A minibinder against archaeal ribosomal protein eL30

The surface we are looking at belongs to eL30, a protein of the archaeal large ribosomal subunit. Our helical minibinder lies across its loops and neighbouring helices, covering exposed aromatic rings, a proline and several lysines. Every structure and every statement about binding here comes from computation, with no experimental measurement behind it.

Here is the target: MDMDRALKIAMRTGKVLLGAKEAIKSIKRGQAKVVVVASNCPSWIKEKLEGVKVIEYDGLNTELGPACGKPFAVSVLTIVDPGESGLVKGKEG

And here is the starting binder: MDEEEYEEIKKIIAKITYYYNKRRLEKLKGKISEEDLELGLKVSKSEGEEYKDEKISVKDMIKQLEELKKNFKDDPEYLKLLEDALKQLKQ

This is the structural model for those sequences.
């Protein structure tokens, strides 16, 4: 499975939140299913993402943004609803 | 190091991180939608705001300041702020 394609499908068919602030809020609200972090995400931000499954994207924040179809850098994004992407494998729907 | 100095250095890191990201995003102005520009600025600012609320070790602050210095060789105002903060942390 191509991670970039899966992220674009999640953006289109599911619910994805962008940014560290939104990720932390969604974890506290129990909405986050999976959080994806860029390889250069600072450790103190990653430490705030406890209590949820975290996947490290094999690329920088300048690559993760475009991977999900946005022209700006993204260090952290949150999958609330994977839609048709398959990103929350074994637990779709 | 007193609590006020620690908090001030955190604010410097947050401000400069936001400025660095904002500068990169502004190079895309006119090449992307206004909606994407606004969202990108919001995402960049939110990462800076998380620095303010986080208890970051002195070691991690030094590491981040050293990384930021590499990106501001051509900006003496911010470079001086970074160097002053490093001096305070390393004394």
């Amino acid at each position: 499975m191509d991670m970039d394609r899966a992220l674009k499908i999640a953006m289109r068919t599911g619910k994805v939140l962008l940014g560290a602030k939104e990720a932390i809020k969604s974890i506290k609200r129990g909405q986050a299913k999976v959080v994806v972090v860029a390889s250069n995400c600072p450790s103190w931000i990653k430490e705030k993402l406890e209590g949820v499954k975290v996947i490290e994207y094999d690329g920088l924040n300048t690559e993760l943004g475009p991977a999900c179809g946005k022209p700006f850098a993204v260090s952290v994004l949150t999958i609330v609803d994977p839609g048709e992407s398959g990103l929350v494998k074994g637990k779709e729907g | 190091m007193d609590e006020e100095e620690y908090e001030e250095i955190k604010k410097i890191i947050a401000k400069i991180t936001y400025y660095y990201n904002k500068r990169r995003l502004e190079k895309l102005k006119g090449k992307i939608s206004e909606e994407d520009l606004e969202l990108g600025l919001k995402v960049s600012k939110s990462e800076g705001e998380e620095y303010k609320d986080e208890k970051i070790s002195v070691k991690d602050m030094i590491k981040q300041l050293e990384e930021l210095k590499k990106n501001f060789k051509d900006d003496p105002e911010y470079l001086k702020l970074l160097e002053d903060a490093l001096k305070q942390l390393k004394q």

At the outset, the binder's L25 and L39 rest on the target's F72, while its Y51, I56 and Q64 gather around the target's W44. Each variant is built on the best design so far, which we call the parent.

We begin with R24W, in the binder's first helix. Put simply, it is predicted to make the binder stick just as before. The arginine only grazes the target's T62, so there seems little to lose. The tryptophan variant cannot be placed reliably, and we keep the parent.

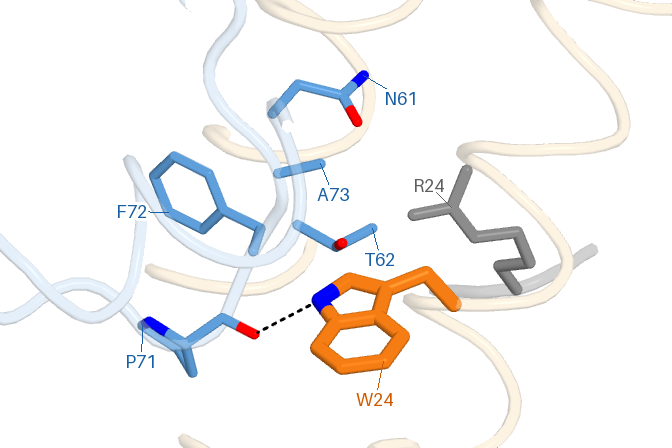
R24W near the target's T62 and F72, with the old side chain gray, the new one orange and target residues blue. Dashes in these pictures mark polar contacts in a single prediction; a bond that most other predictions lack is treated as absent in the text.

For the D60S variant, in the third helix, the predicted affinity holds steady. The aspartate brushes the target's S43 and W44, and the serine brushes only S43. The binder's V43 picks up a contact with the target's F72, but to no clear benefit, so the parent stays.

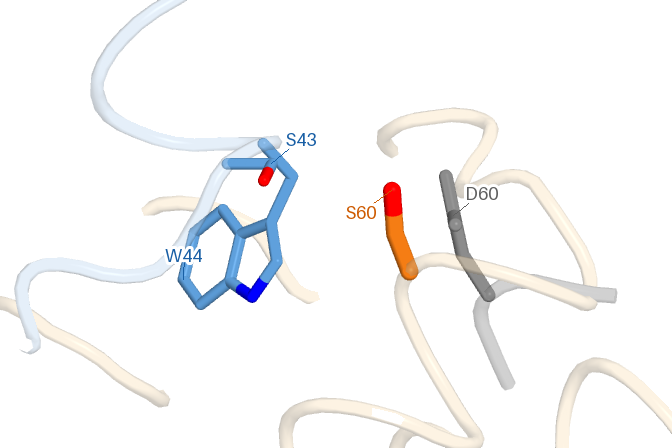
D60S beside the target's S43 and W44.

With L28W and V43N together, the modelled grip is looser than before. In the parent, L28 leans on the target's P71, and V43, in the second helix, on its L18 and G19. The variant has no dependable pose. Either extra bulk or a polar amide on a nonpolar patch could be responsible, and we drop both.

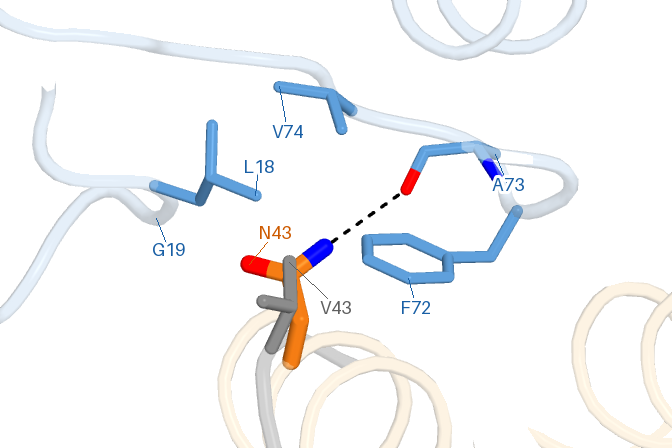
V43N near the target's L18, G19 and F72.

In the E47Q variant, the computed bond with the target is about as strong as in the parent. The binder's glutamate hydrogen-bonds to the target's S75, including its backbone. Glutamine's placement is uncertain, but the result suggests that the charge is dispensable. The parent stands.

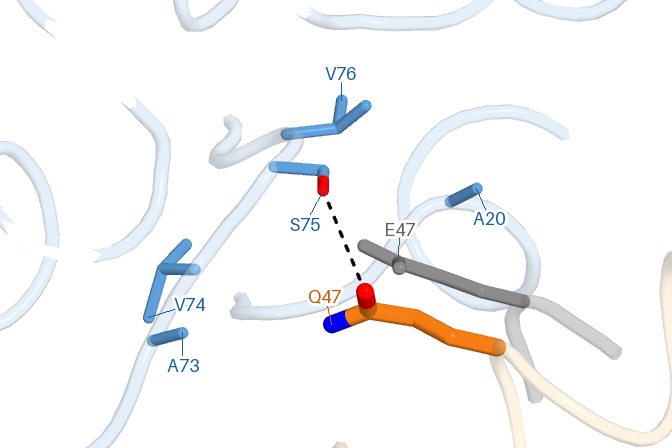
E47Q beside the target's A73, V74 and S75.

What happens to predicted binding with V43S and Q64R is that it goes down. The valine that covers the target's L18 and G19 becomes small and polar, and the glutamine against its W44 becomes charged. Without a trustworthy pose we cannot divide the blame, though once again a polar residue at 43 accompanies a loss. Neither is kept.

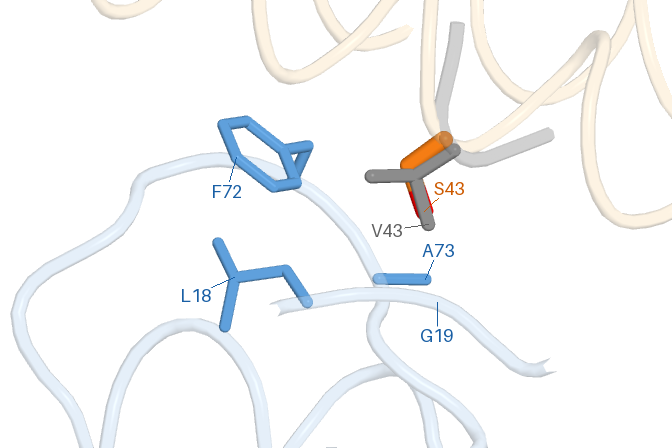
V43S near the target's L18 and G19.

So, G40S with Y51I versus the parent: the variant is expected to bind more weakly. Both sit in the second helix, where G40 just reaches the target's F72 and Y51 lies against its W44. Serine may crowd a close approach, or isoleucine may replace a broad ring poorly. The pose is too uncertain to say, and we discard the pair.

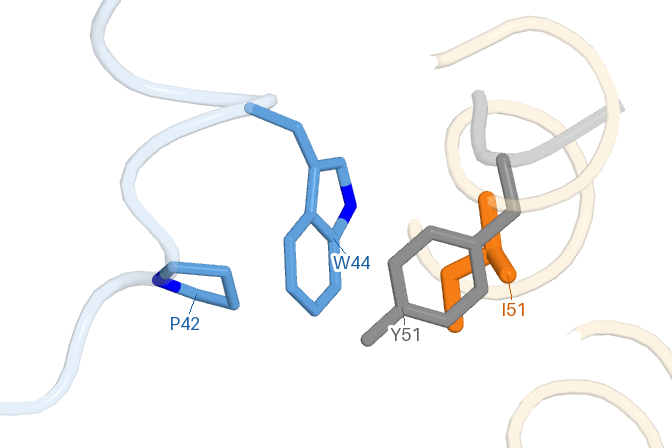
Y51I beside the target's P42 and W44.

Now E50L, also in the second helix. Put simply, it makes the binder stick much more tightly in the prediction. The glutamate touches the target's I24 and forms a salt bridge with its K48. Leucine instead nestles against A20, K21 and I45. Elsewhere, the binder's D53 gains a salt bridge to the target's K21, while its E47 loses the hydrogen bonds to S75. Covering nonpolar surface plausibly outweighs the lost polar contacts in this pose. This is our new parent.

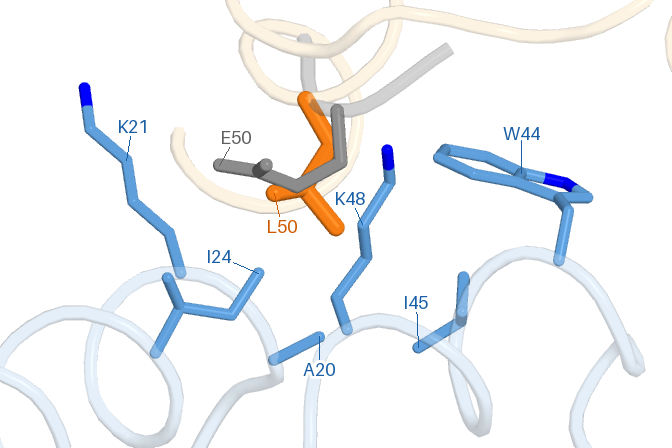
E50L among the target's A20, K21, I24 and I45.

For the L25E and E49T variant, the predicted affinity declines sharply. One mutation puts a charge where leucine covers the target's F72, and the other removes a glutamate paired with its K21. Either could be costly, and no reliable pose emerges to help us choose. We keep neither.

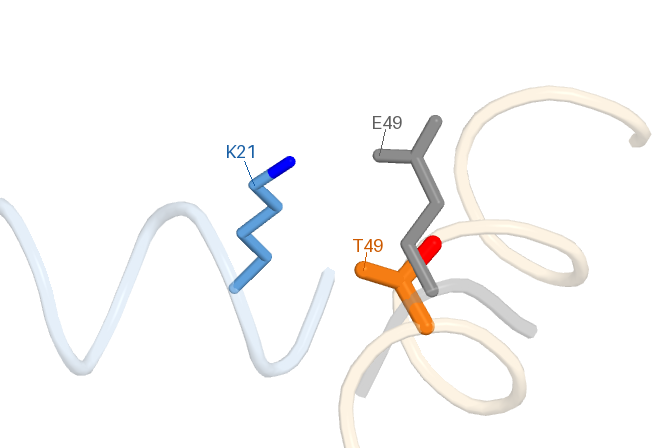
E49T beside the target's K21.

With S46E and D53Q, the modelled grip is tighter than before. This is hard to read from the mutated residues alone. E46 lies against the target's K21, as serine does, but comes close to the like-charged E22. In the loop, Q53 gives up the salt bridge to K21 and finds no steady partner. The gain may come from nearby adjustments, since the binder's K42 now pairs with the target's E22 and its E47 reaches W44. Both mutations go forward.

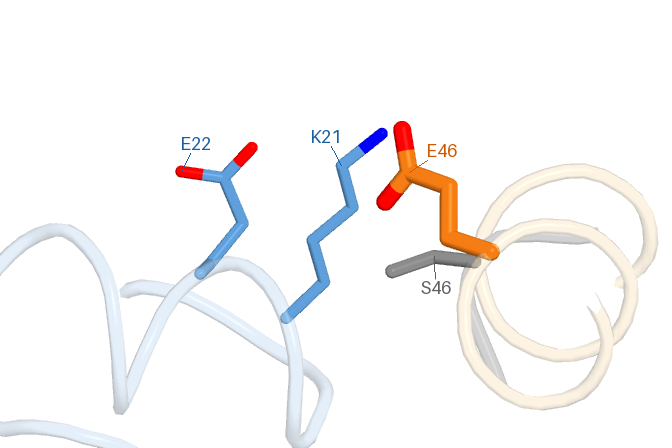
S46E beside the target's K21 and E22.

In the variant with D36W and E46Q, the computed bond is far weaker than in the parent. Q46 looks attractive, hydrogen-bonding to the target's backbone at L18 and from A20 to E22. But tryptophan at 36, in the second helix, keeps only the contact with the target's P71 and forfeits the salt bridge to K70. The binder's K42 also loses its pairing with E22. Those losses may outweigh the new hydrogen bonds, and the parent stays.

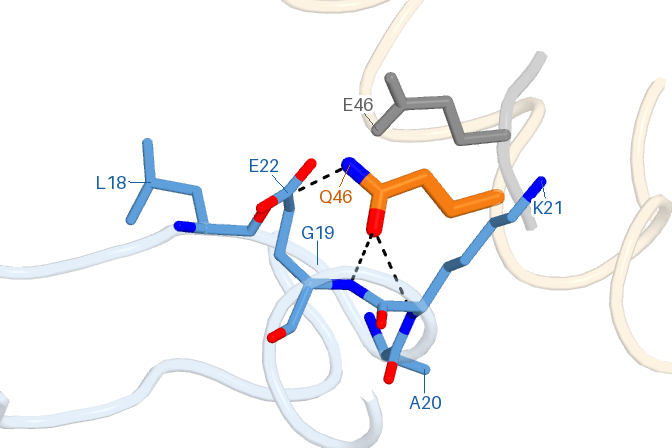
E46Q alongside the target's L18 through E22.

What happens to predicted binding with D36M and I56V is that it drops. Methionine spreads over the target's K70, P71 and F72, yet cannot form the salt bridge. In the binder's loop, the smaller valine still meets the target's W44. The missing charge is a reasonable suspect, though the trimmed side chain may contribute. We set both aside.

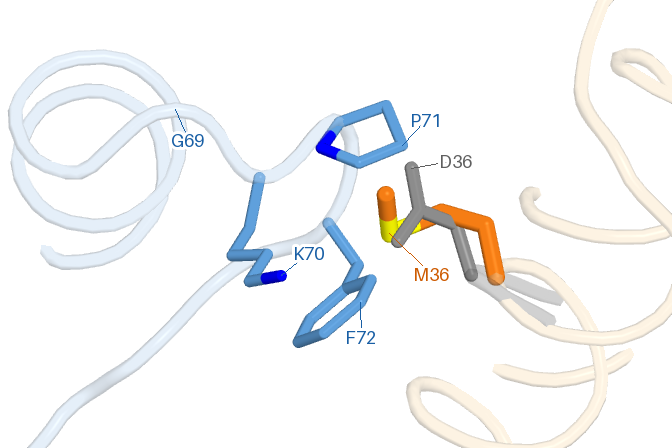
D36M beside the target's K70, P71 and F72.

So, R24F with D60G versus the parent: the variant is expected to bind far more weakly. Phenylalanine settles on the target's T62 and F72, where arginine only skims T62. Glycine makes no steady contact and removes a charge close to the target's E47. These changes look helpful and do not explain the loss. Glycine may unsettle the third helix, and the salt bridge from the binder's K42 disappears again. The pair is dropped.

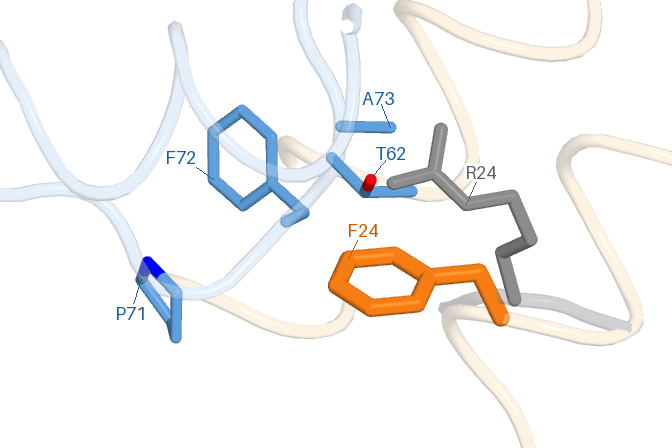
R24F near the target's T62 and F72, with the old binder laid onto the new pose.

Next come I32R and L39V. Put simply, they are predicted to make the binder stick less tightly. Arginine, in a binder loop, retains the contact with the target's P71 and adds a hydrogen bond to the backbone of G69. Valine at 39 still touches F72 but falls short of L18, which leucine reaches. Thinner nonpolar coverage could be the cost, although neither mutation is tested alone. We stay with the parent.

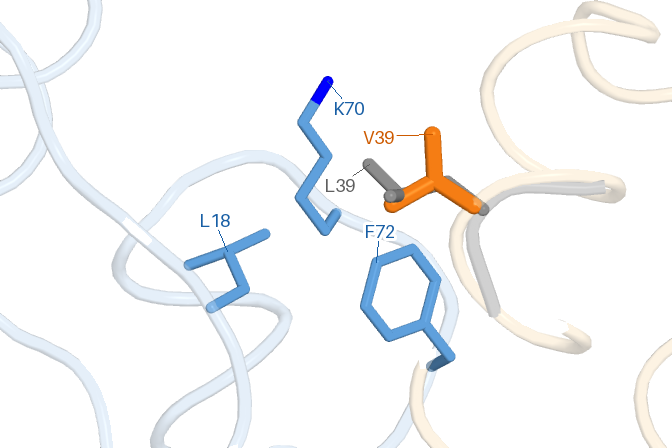
L39V near the target's L18, K70 and F72.

For the I32Y and Y51Q variant, the modelled affinity declines. Each new side chain keeps its predecessor's partner, the target's P71 for position 32 and W44 for position 51, so the contacts offer little explanation. Still, both variants that remove the ring at 51 lose ground. Neither mutation is retained.

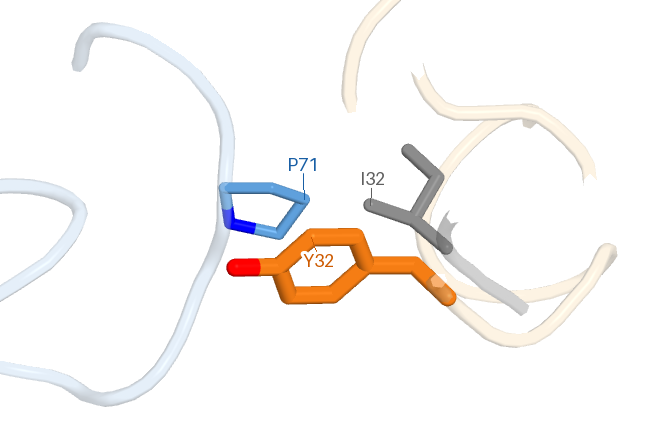
I32Y against the target's P71.

With E47I and L50D, the predicted grip is tighter than before, and the binder shifts on the target. Position 47 moves from the target's W44 and I45 to A73, a suitably nonpolar partner for isoleucine. Position 50 leaves A20 and I24, and the aspartate lies against W44 and I45, with a backbone hydrogen bond to W44. Meanwhile the binder's R24, V43 and Y51 settle on the target's T62, F72 and P42, respectively, and E46 escapes the repulsion from E22. Leucine's earlier advantage may therefore belong to the earlier pose. We cannot credit either mutation alone, and both enter the parent.

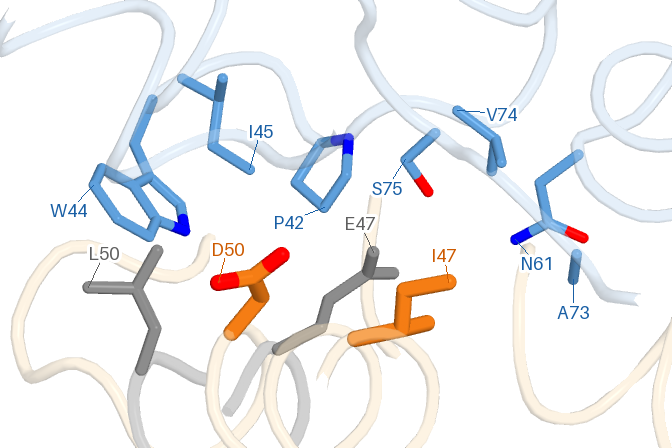
L50D and E47I near the target's W44, I45 and A73, with the old binder laid onto the new pose.

In the variant with D36Q and Q53K, the computed bond is much weaker than in the parent. Lysine at 53 rests on the target's W44, just as glutamine does in this pose. Glutamine at 36 keeps P71 but loses the salt bridge to K70. That loss is the likelier cause, though the added positive charge may matter too. We keep the parent.

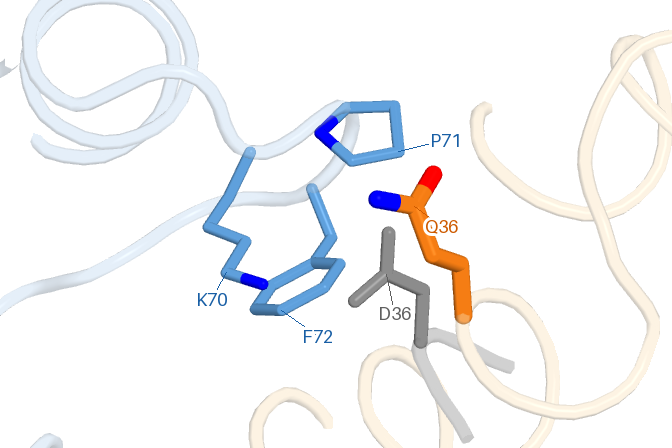
D36Q beside the target's K70, P71 and F72.

The best design thus carries S46E, E47I, L50D and D53Q, with position 50 having passed from glutamate through leucine. It has a confidently modelled interface and is predicted to bind far better than the start.

Here is its sequence: MDEEEYEEIKKIIAKITYYYNKRRLEKLKGKISEEDLELGLKVSKEIGEDYKQEKISVKDMIKQLEELKKNFKDDPEYLKLLEDALKQLKQ

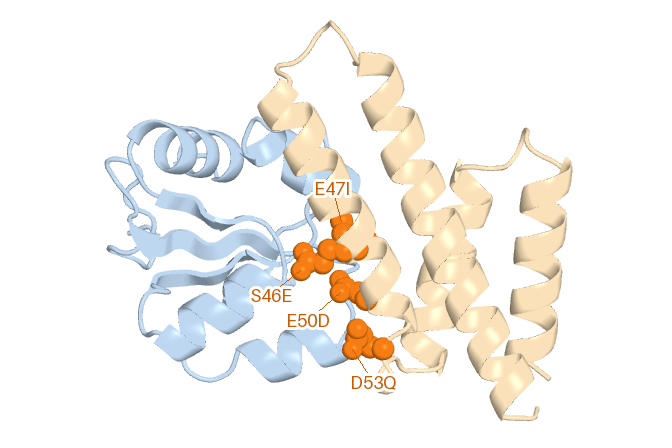
The final complex, with the target pale blue, the binder pale orange and side chains that differ from the start as orange spheres.

What does this target want? The predictions favor nonpolar cover for its P71, F72 and A73, supplied by the binder's I32, L25, L39, V43 and I47. They also favor an acid at binder position 36, facing the target's K70. Every variant lacking it fares worse, although each carries a second mutation.

Around the target's P42 and W44, the favored arrangement has a ring at binder position 51 and isoleucine at 56, with D50, Q53 and K55 alongside. Position 50 depends on context, taking leucine in one pose and aspartate, together with I47, in the other. Polar anchors complete the final interface, with the binder's E46 hydrogen-bonding to the backbone of the target's A20 and K21, D60 to S43, and K63 to the backbone of S39.

Mostly on the evidence of paired mutations, the predictions argue against polar residues at binder positions 25 and 43, shorter side chains at 39 and 56, and glycine at 60. Above all, they caution against giving up the salt bridge to K70 in exchange for extra packing.